Client: What is the target, and where does the binder sit?

Consultant: It is a DUF6916 domain-containing protein from Pseudoalteromonas, possibly a single domain of it. The site spans several strands and their neighboring loops.

Client: The target sequence is: MEKYTFENLKSIEGQPLEIKSPDYQASLQISEVTYSPTNNEHWEGYIVYLKNTDTSNVPEQGNYMVSHPELGSVELFMCPNSPSEIEIIFSRKKVLNEP

The starting nanobody is: EVQLVESGGGLVQAGGSLRLSCAASGSISGVYARGWYRQAPGKQRVVVASILYSGYLYYSNSVKGRFTISRDNAKNTVYLQMNSLKPEDTAVYYCWLMNFFATNYWGQGTQVTVSS

This is the structural model for those sequences.
């Protein structure tokens, strides 16, 4: 069962996520968890925003191992949206309508 | 679905320039990001440049200052201006689009070859 749900991520807003790749490693605080601007009957999206305080070391766009003690580890795609802010987008099927 | 059509690749001498174009068609609502990846022989496909829905521009460190990504929303087209080309820029360049459900769409790729 995937533990990186909107509800779980929202409950740890303000806590760090550990981010790791072969050439990047950081602990970045969750600044906000919001629903994405797109939604439909079967799918919903949400976005986790991470604060990057070392603006001279902005991670490249790409896939990273992301971990949290309560949620475990998962590979996720990350995009910087400024030197100080990084986004992770998620999608999920809506549970009540899932076949 | 989304269809992506690239153009503009080719052979060029080191120090030269090329401009790539990528037109998108089909059902393109909800675009999170557009951009370019490249794959050199024997290497993994890696990001070159992207534009997020917010307008933020991302460049990999290897191309900063030499490449410029831009878009024309009226034509659903993104461009990659590649200046000061080096032999290490030789790769197949792929147009890329990601929607807000994290679905990736790819073009067929266009070869860029930079000779010394």

How do they meet?

Consultant: All structures here, and all verdicts on binding, are computed rather than measured. Numbering runs sequentially along each chain, not by an antibody scheme. The binder's CDR1 and CDR2 face target C79 to S82 and E87, while CDR2 and the framework reach the target's E60–Q61 loop. CDR3 covers target S36 to T38, W43, F77, I89 and S91.

Client: What happens with L52I in the binder's CDR2 and F100Y in CDR3?

Consultant: The variant underperforms the starting design in silico. I52 keeps leucine's contact with target N81 but loses C79, while Y100 lies against target S36, P37 and T38 as phenylalanine does. Neither mutation can be singled out.

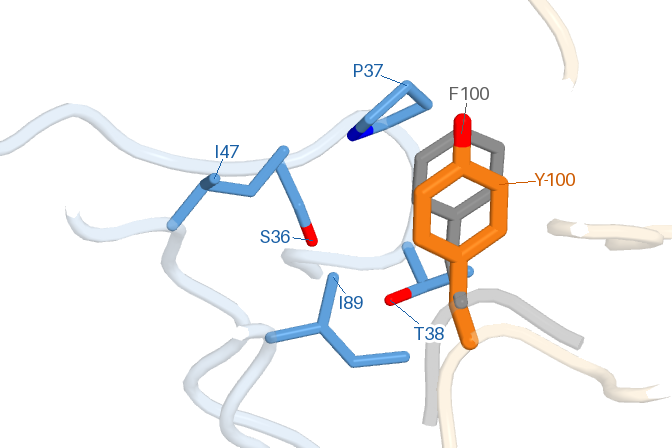
F100Y beside target S36, P37 and T38, with the old side chain gray, the new one orange and target residues blue. Each close-up shows one of several predicted models, with close polar atoms joined by dashes; the discussion ignores those that don't recur across predictions.

Client: And Y58F, in CDR2?

Consultant: The modelled interface holds roughly steady, so the start remains the working design. Removing the hydroxyl costs the hydrogen bond to target E60, and contact with Q61 goes too, but the ring still meets E60 and P80. That bond appears dispensable.

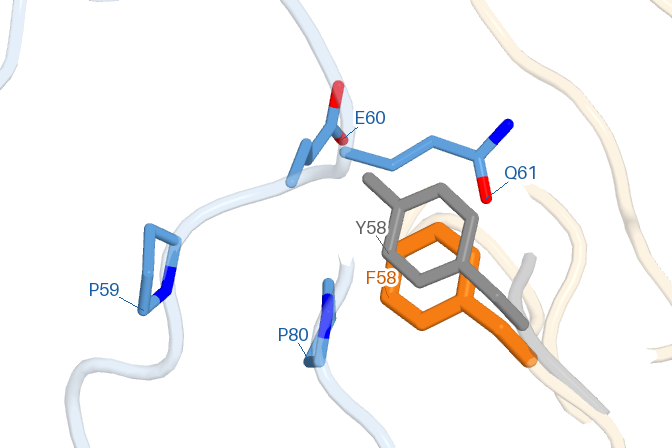
Y58F near target E60, Q61 and P80.

Client: What about Y32R in CDR1 with F101V in CDR3?

Consultant: That pair is computed to be strongly unfavorable, with no reliable pose. In the working design, Y32 rests on target C79 and I89 and hydrogen-bonds to E87, while F101 fits against target T38, W43 and S91. Losing either ring could be responsible.

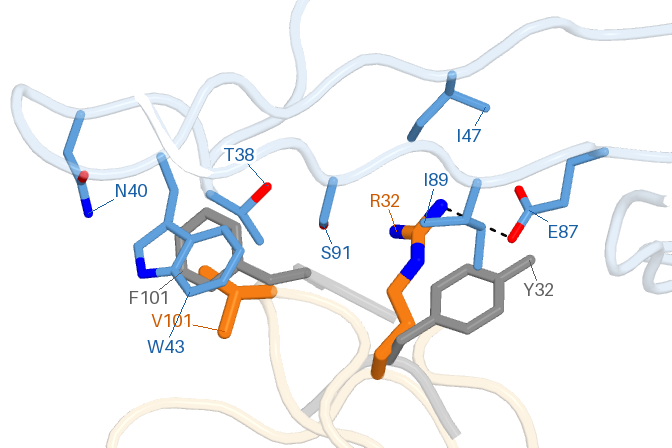
Y32R and F101V with target T38, W43, E87 and I89.

Client: Suppose Y32R comes with Y58K instead?

Consultant: The modelled interface deteriorates sharply, and the binder cannot be placed with confidence. Flexible, positive side chains replace the tyrosines facing target E87 and E60. Complementary charge apparently isn't sufficient here, though the individual effects are unresolved.

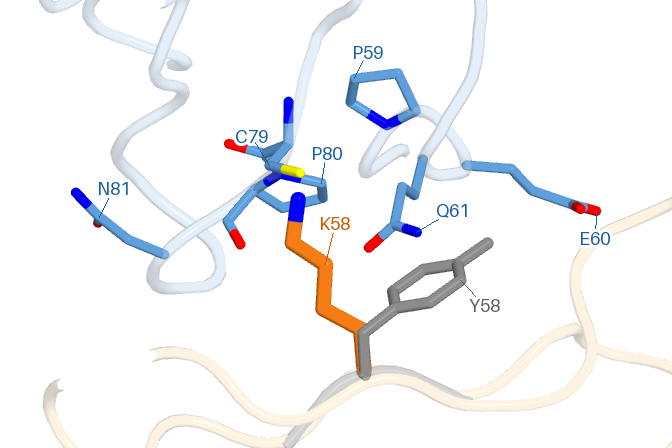
Y58K near target E60, Q61 and P80, with the variant laid onto the earlier design's pose.

Client: How do G30L in CDR1 and A102L in CDR3 fare?

Consultant: They outperform the start in silico, and both enter the working design. Glycine 30 only grazes target T38, and leucine just brushes P37 and T38. L102 meets target I89 as alanine does, while F101 loses its packing against target S91. Added nonpolar surface might help, but these contacts don't explain the gain.

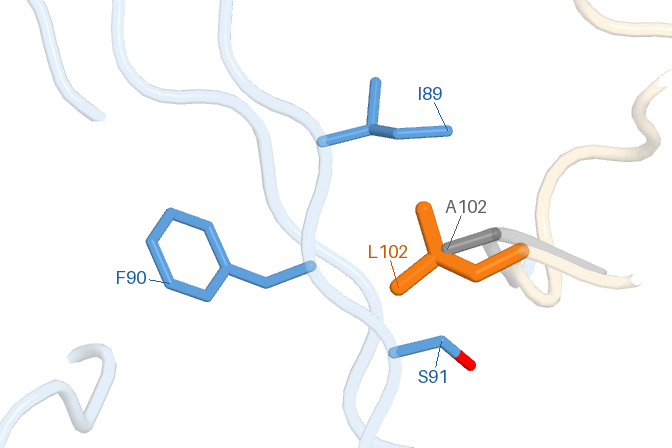
A102L beside target I89, F90 and S91.

Client: From there, what about Y32K and L52F?

Consultant: This variant is computed to be unfavorable. K32 keeps target I89, forms a salt bridge with E87 and hydrogen-bonds to N81, but lacks tyrosine's contact with C79. F52 retains target C79 and trades N81 for Q61 and P80. Elsewhere, binder S54 gains target N81 while binder W96 loses target F77. The new polar bonds seemingly don't repay the altered packing.

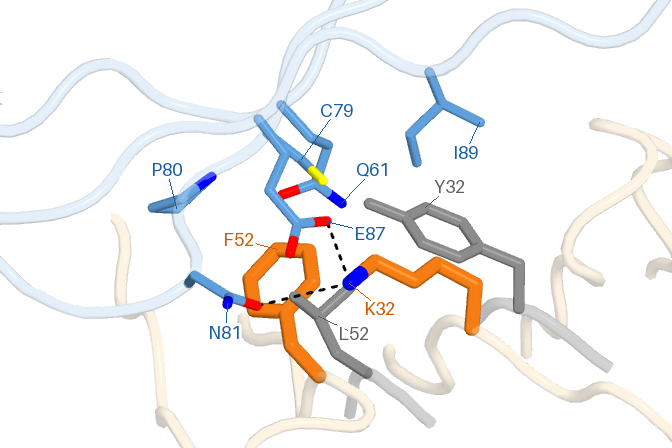
Y32K and L52F among target Q61, C79, N81 and E87.

Client: And S50N with Y58E, both in CDR2?

Consultant: They underperform badly in silico, leaving no trustworthy pose. Asparagine may crowd the spot where serine hydrogen-bonds to target Q61. Glutamate replaces a ring lying against target E60, Q61 and P80, and could be repelled by E60.

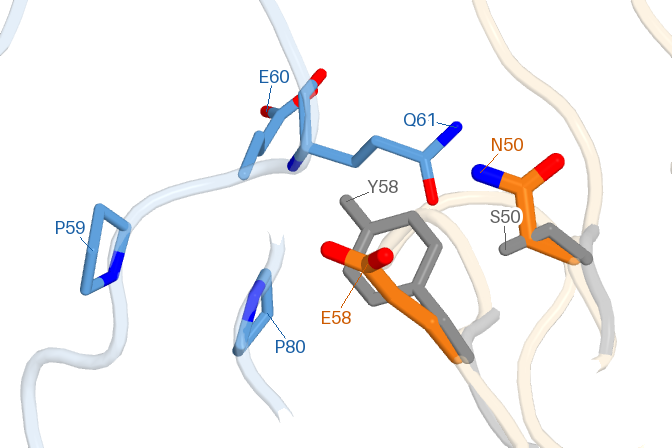
Y58E and S50N near target E60 and Q61, with the variant laid onto the earlier design's pose.

Client: What does L52I do alongside Y56L, also in CDR2?

Consultant: The pair performs about like the working design in silico and isn't carried forward. I52 only skims target C79 and N81, where leucine packs. L56 keeps target N81 but gives up tyrosine's contacts with P80 and S82. Binder L30 gains target T38, yet CDR3 sheds contacts, so the even result has no clear explanation.

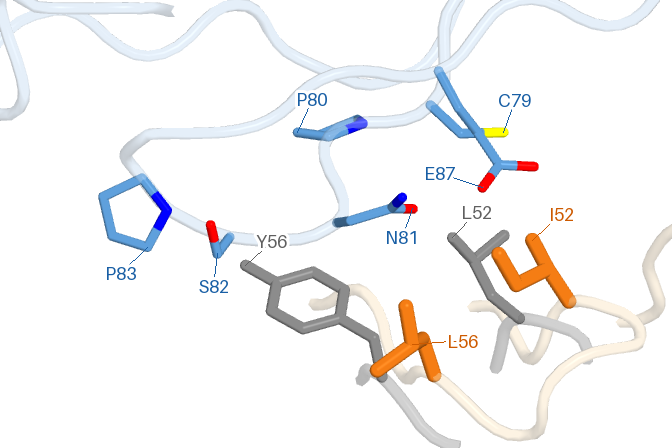
L52I and Y56L along target C79 to P83.

Client: What about Y58K with L102A, which restores the alanine?

Consultant: The modelled interface improves, and the working design now differs from the start by G30L and Y58K. K58 gives up tyrosine's contact with target E60 but hydrogen-bonds to Q61, while still packing against Q61 and P80. Lysine's long carbon chain and terminal amine plausibly suit both jobs. A102 still meets target I89, and F101 regains target S91, so the credit cannot be assigned.

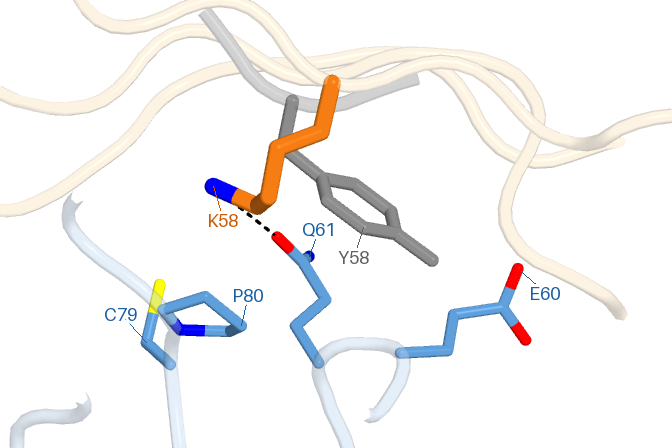
Y58K beside target E60, Q61 and P80.

Client: And L52I by itself, in this background?

Consultant: It is computed to be favorable and joins the working design. Leucine here reaches only target N81, whereas isoleucine also meets C79. Binder F100 gains a backbone hydrogen bond to target S91. Branching nearer the backbone may improve the fit, but apparently depends on context, since the earlier variants containing I52 show no such packing on C79.

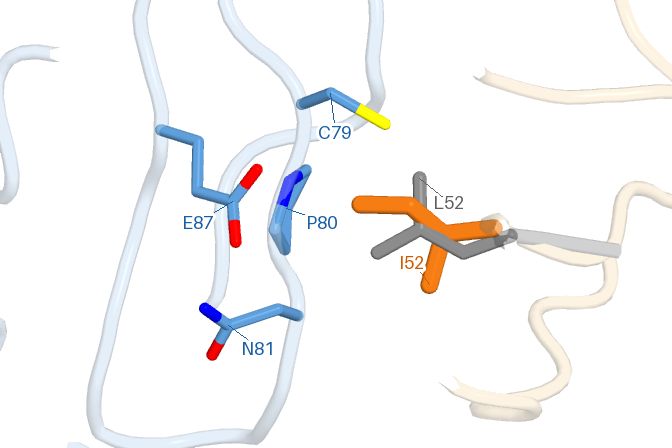
L52I against target C79 and N81.

Client: How does K58L compare?

Consultant: It underperforms in silico. Leucine preserves the packing on target Q61 and P80 but cannot make lysine's hydrogen bonds to Q61 and the P80 backbone. Binder I52 also loses target C79, and A102 loses target I89. The amine probably contributes something that nonpolar bulk doesn't replace.

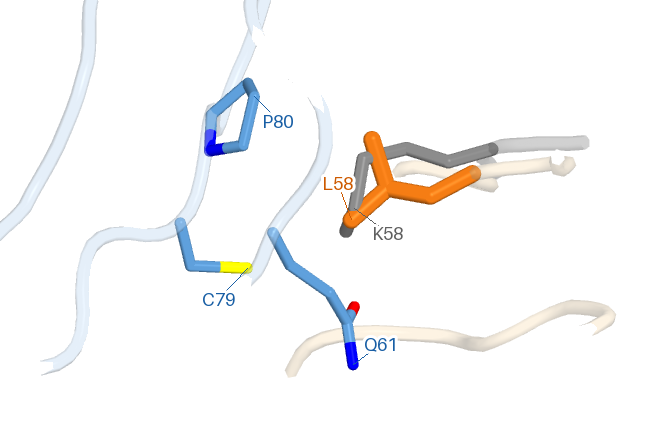
K58L beside target Q61, C79 and P80.

Client: What about Y32V with W96D, at the base of CDR3?

Consultant: The modelled interface deteriorates severely, and no dependable pose emerges. Valine lacks tyrosine's reach across target C79, E87 and I89. Aspartate puts a small, charged group where tryptophan covers target Q61 and F77. Either could be costly.

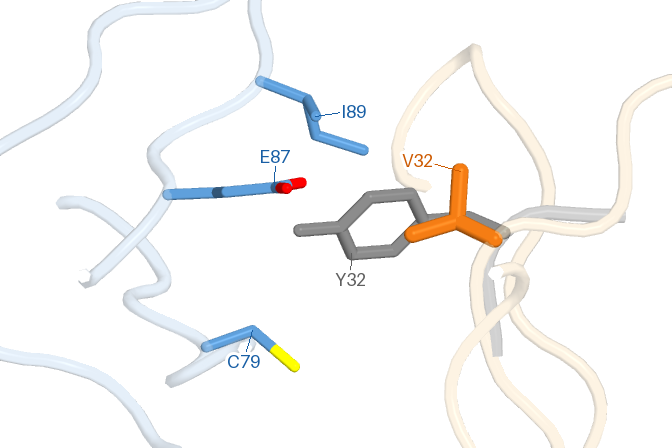
Y32V near target C79, E87 and I89, with the variant laid onto the earlier design's pose.

Client: And Y32N alone?

Consultant: It is computed to be highly unfavorable, again without a credible placement. This isolates position 32. Asparagine can form hydrogen bonds, but it is probably too short and polar to bond with target E87 while covering C79 and I89, as tyrosine does.

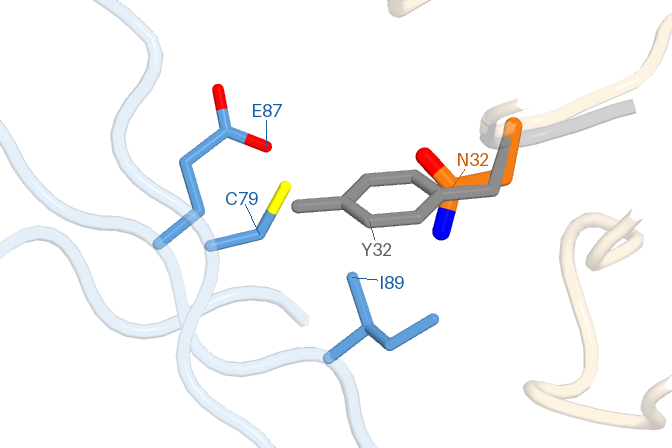
Y32N near target C79, E87 and I89, with the variant laid onto the earlier design's pose.

Client: What comes of Y56F with K58E?

Consultant: In silico they underperform by a wide margin, and the pose is unresolved. Position 56 loses the hydroxyl from a ring lying along target P80 to P83. Position 58 loses the amine that bonds to target Q61 and the P80 backbone, and turns negative near target E60. Their separate costs are unknown.

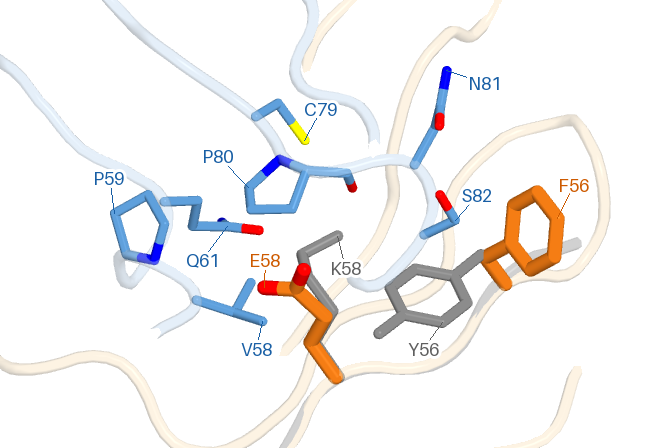
Y56F and K58E near target Q61, P80 and S82, with the variant laid onto the earlier design's pose.

Client: How about Y53L in CDR2 with F101Y?

Consultant: The modelled interface deteriorates greatly, with no convincing pose. Leucine cannot supply Y53's hydrogen bond to target E87, and the added hydroxyl at 101 may fit poorly among target T38, W43 and S91. Both explanations are tentative.

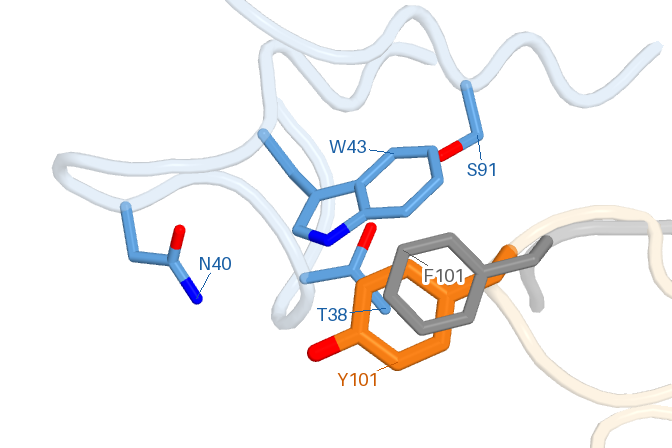
F101Y near target T38, W43 and S91.

Client: And Y56F with A102L?

Consultant: Together they are computed to be very unfavorable. Yet F56 still lines target P80 to P83, and L102 still meets target I89. Binder I52 loses target C79 and K58 loses its bond to the target P80 backbone, while F100 gains target T38. These modest shifts don't readily account for so large a drop.

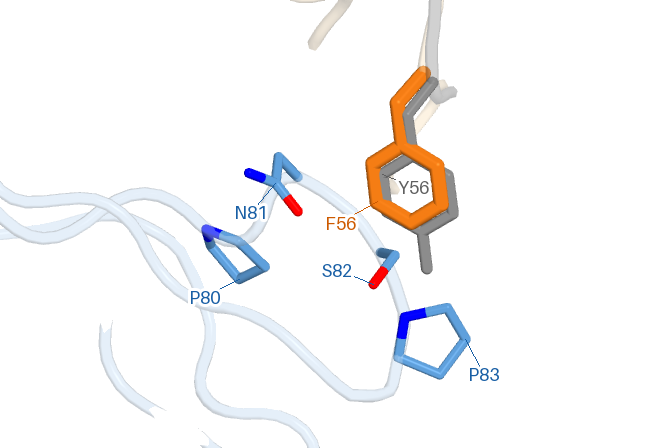
Y56F along target P80, N81, S82 and P83.

Client: What does F101L do?

Consultant: The variant underperforms in silico. Leucine keeps phenylalanine's contacts with target T38, W43 and S91, and the backbone hydrogen bond to S91 passes from binder residue 100 to 101. A broad aromatic ring may simply fit against target W43 better than a smaller aliphatic group.

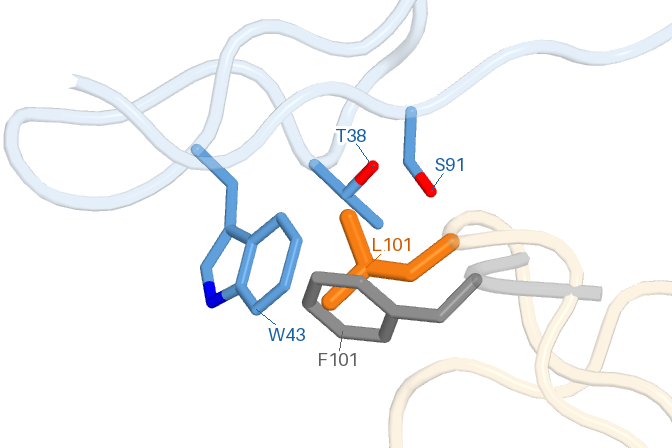
F101L against target T38, W43 and S91.

Client: And Y56T?

Consultant: The modelled interface deteriorates markedly. Threonine hydrogen-bonds to target N81 but loses tyrosine's packing along P80 to P83, and binder I52 loses target C79. A new bond from binder Y53 to target Y49 doesn't rescue it. A short polar residue seems ill suited here, although leucine's earlier tolerance suggests a ring isn't always required.

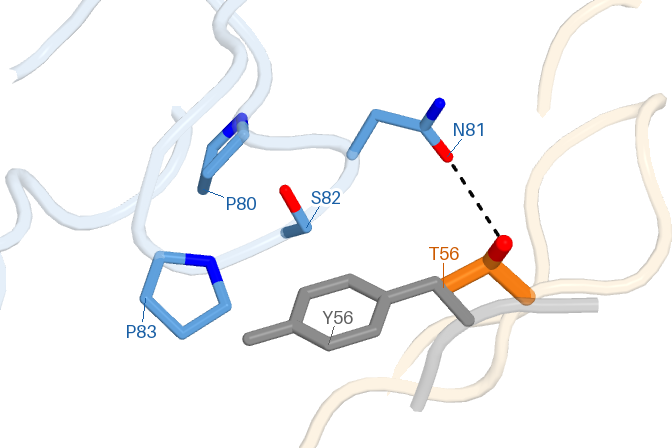
Y56T beside target P80, N81, S82 and P83.

Client: Which design comes out best overall?

Consultant: The one carrying G30L, L52I and Y58K. It far outperforms the start in silico, and its interface is predicted with confidence.

Its sequence is: EVQLVESGGGLVQAGGSLRLSCAASGSISLVYARGWYRQAPGKQRVVVASIIYSGYLKYSNSVKGRFTISRDNAKNTVYLQMNSLKPEDTAVYYCWLMNFFATNYWGQGTQVTVSS

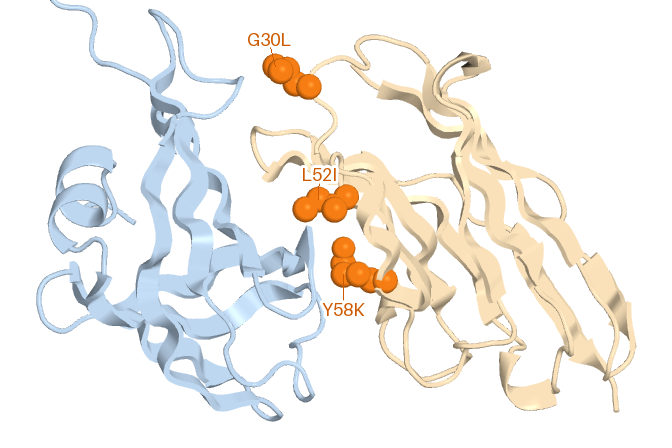
The final complex, with the target pale blue, the binder pale orange and side chains that differ from the start as orange spheres.

Client: So what does this target want from a binder?

Consultant: The predictions favor aromatic packing supported by well-placed hydrogen bonds. Binder position 32 prefers tyrosine, spanning target C79, E87 and I89. Tyrosine is also safest at 56, along target P80 to P83, and phenylalanine at 101, beside target W43. Lysine suits 58, bonding to target Q61 and the P80 backbone, and in its company isoleucine suits 52.

The best model also has binder Y37 and S50 bonding to target Q61, Y53 to target E87, W96 and M98 on target F77, and L30 and F100 on target P37. None of these is tested alone. Alanine suffices at 102.

The predictions argue against replacing Y32, putting a short polar residue at 56, or shrinking F101. With less certainty, since the evidence comes from paired mutations, they also discourage removing the hydroxyl at 56 and placing acidic side chains at 58 or 96.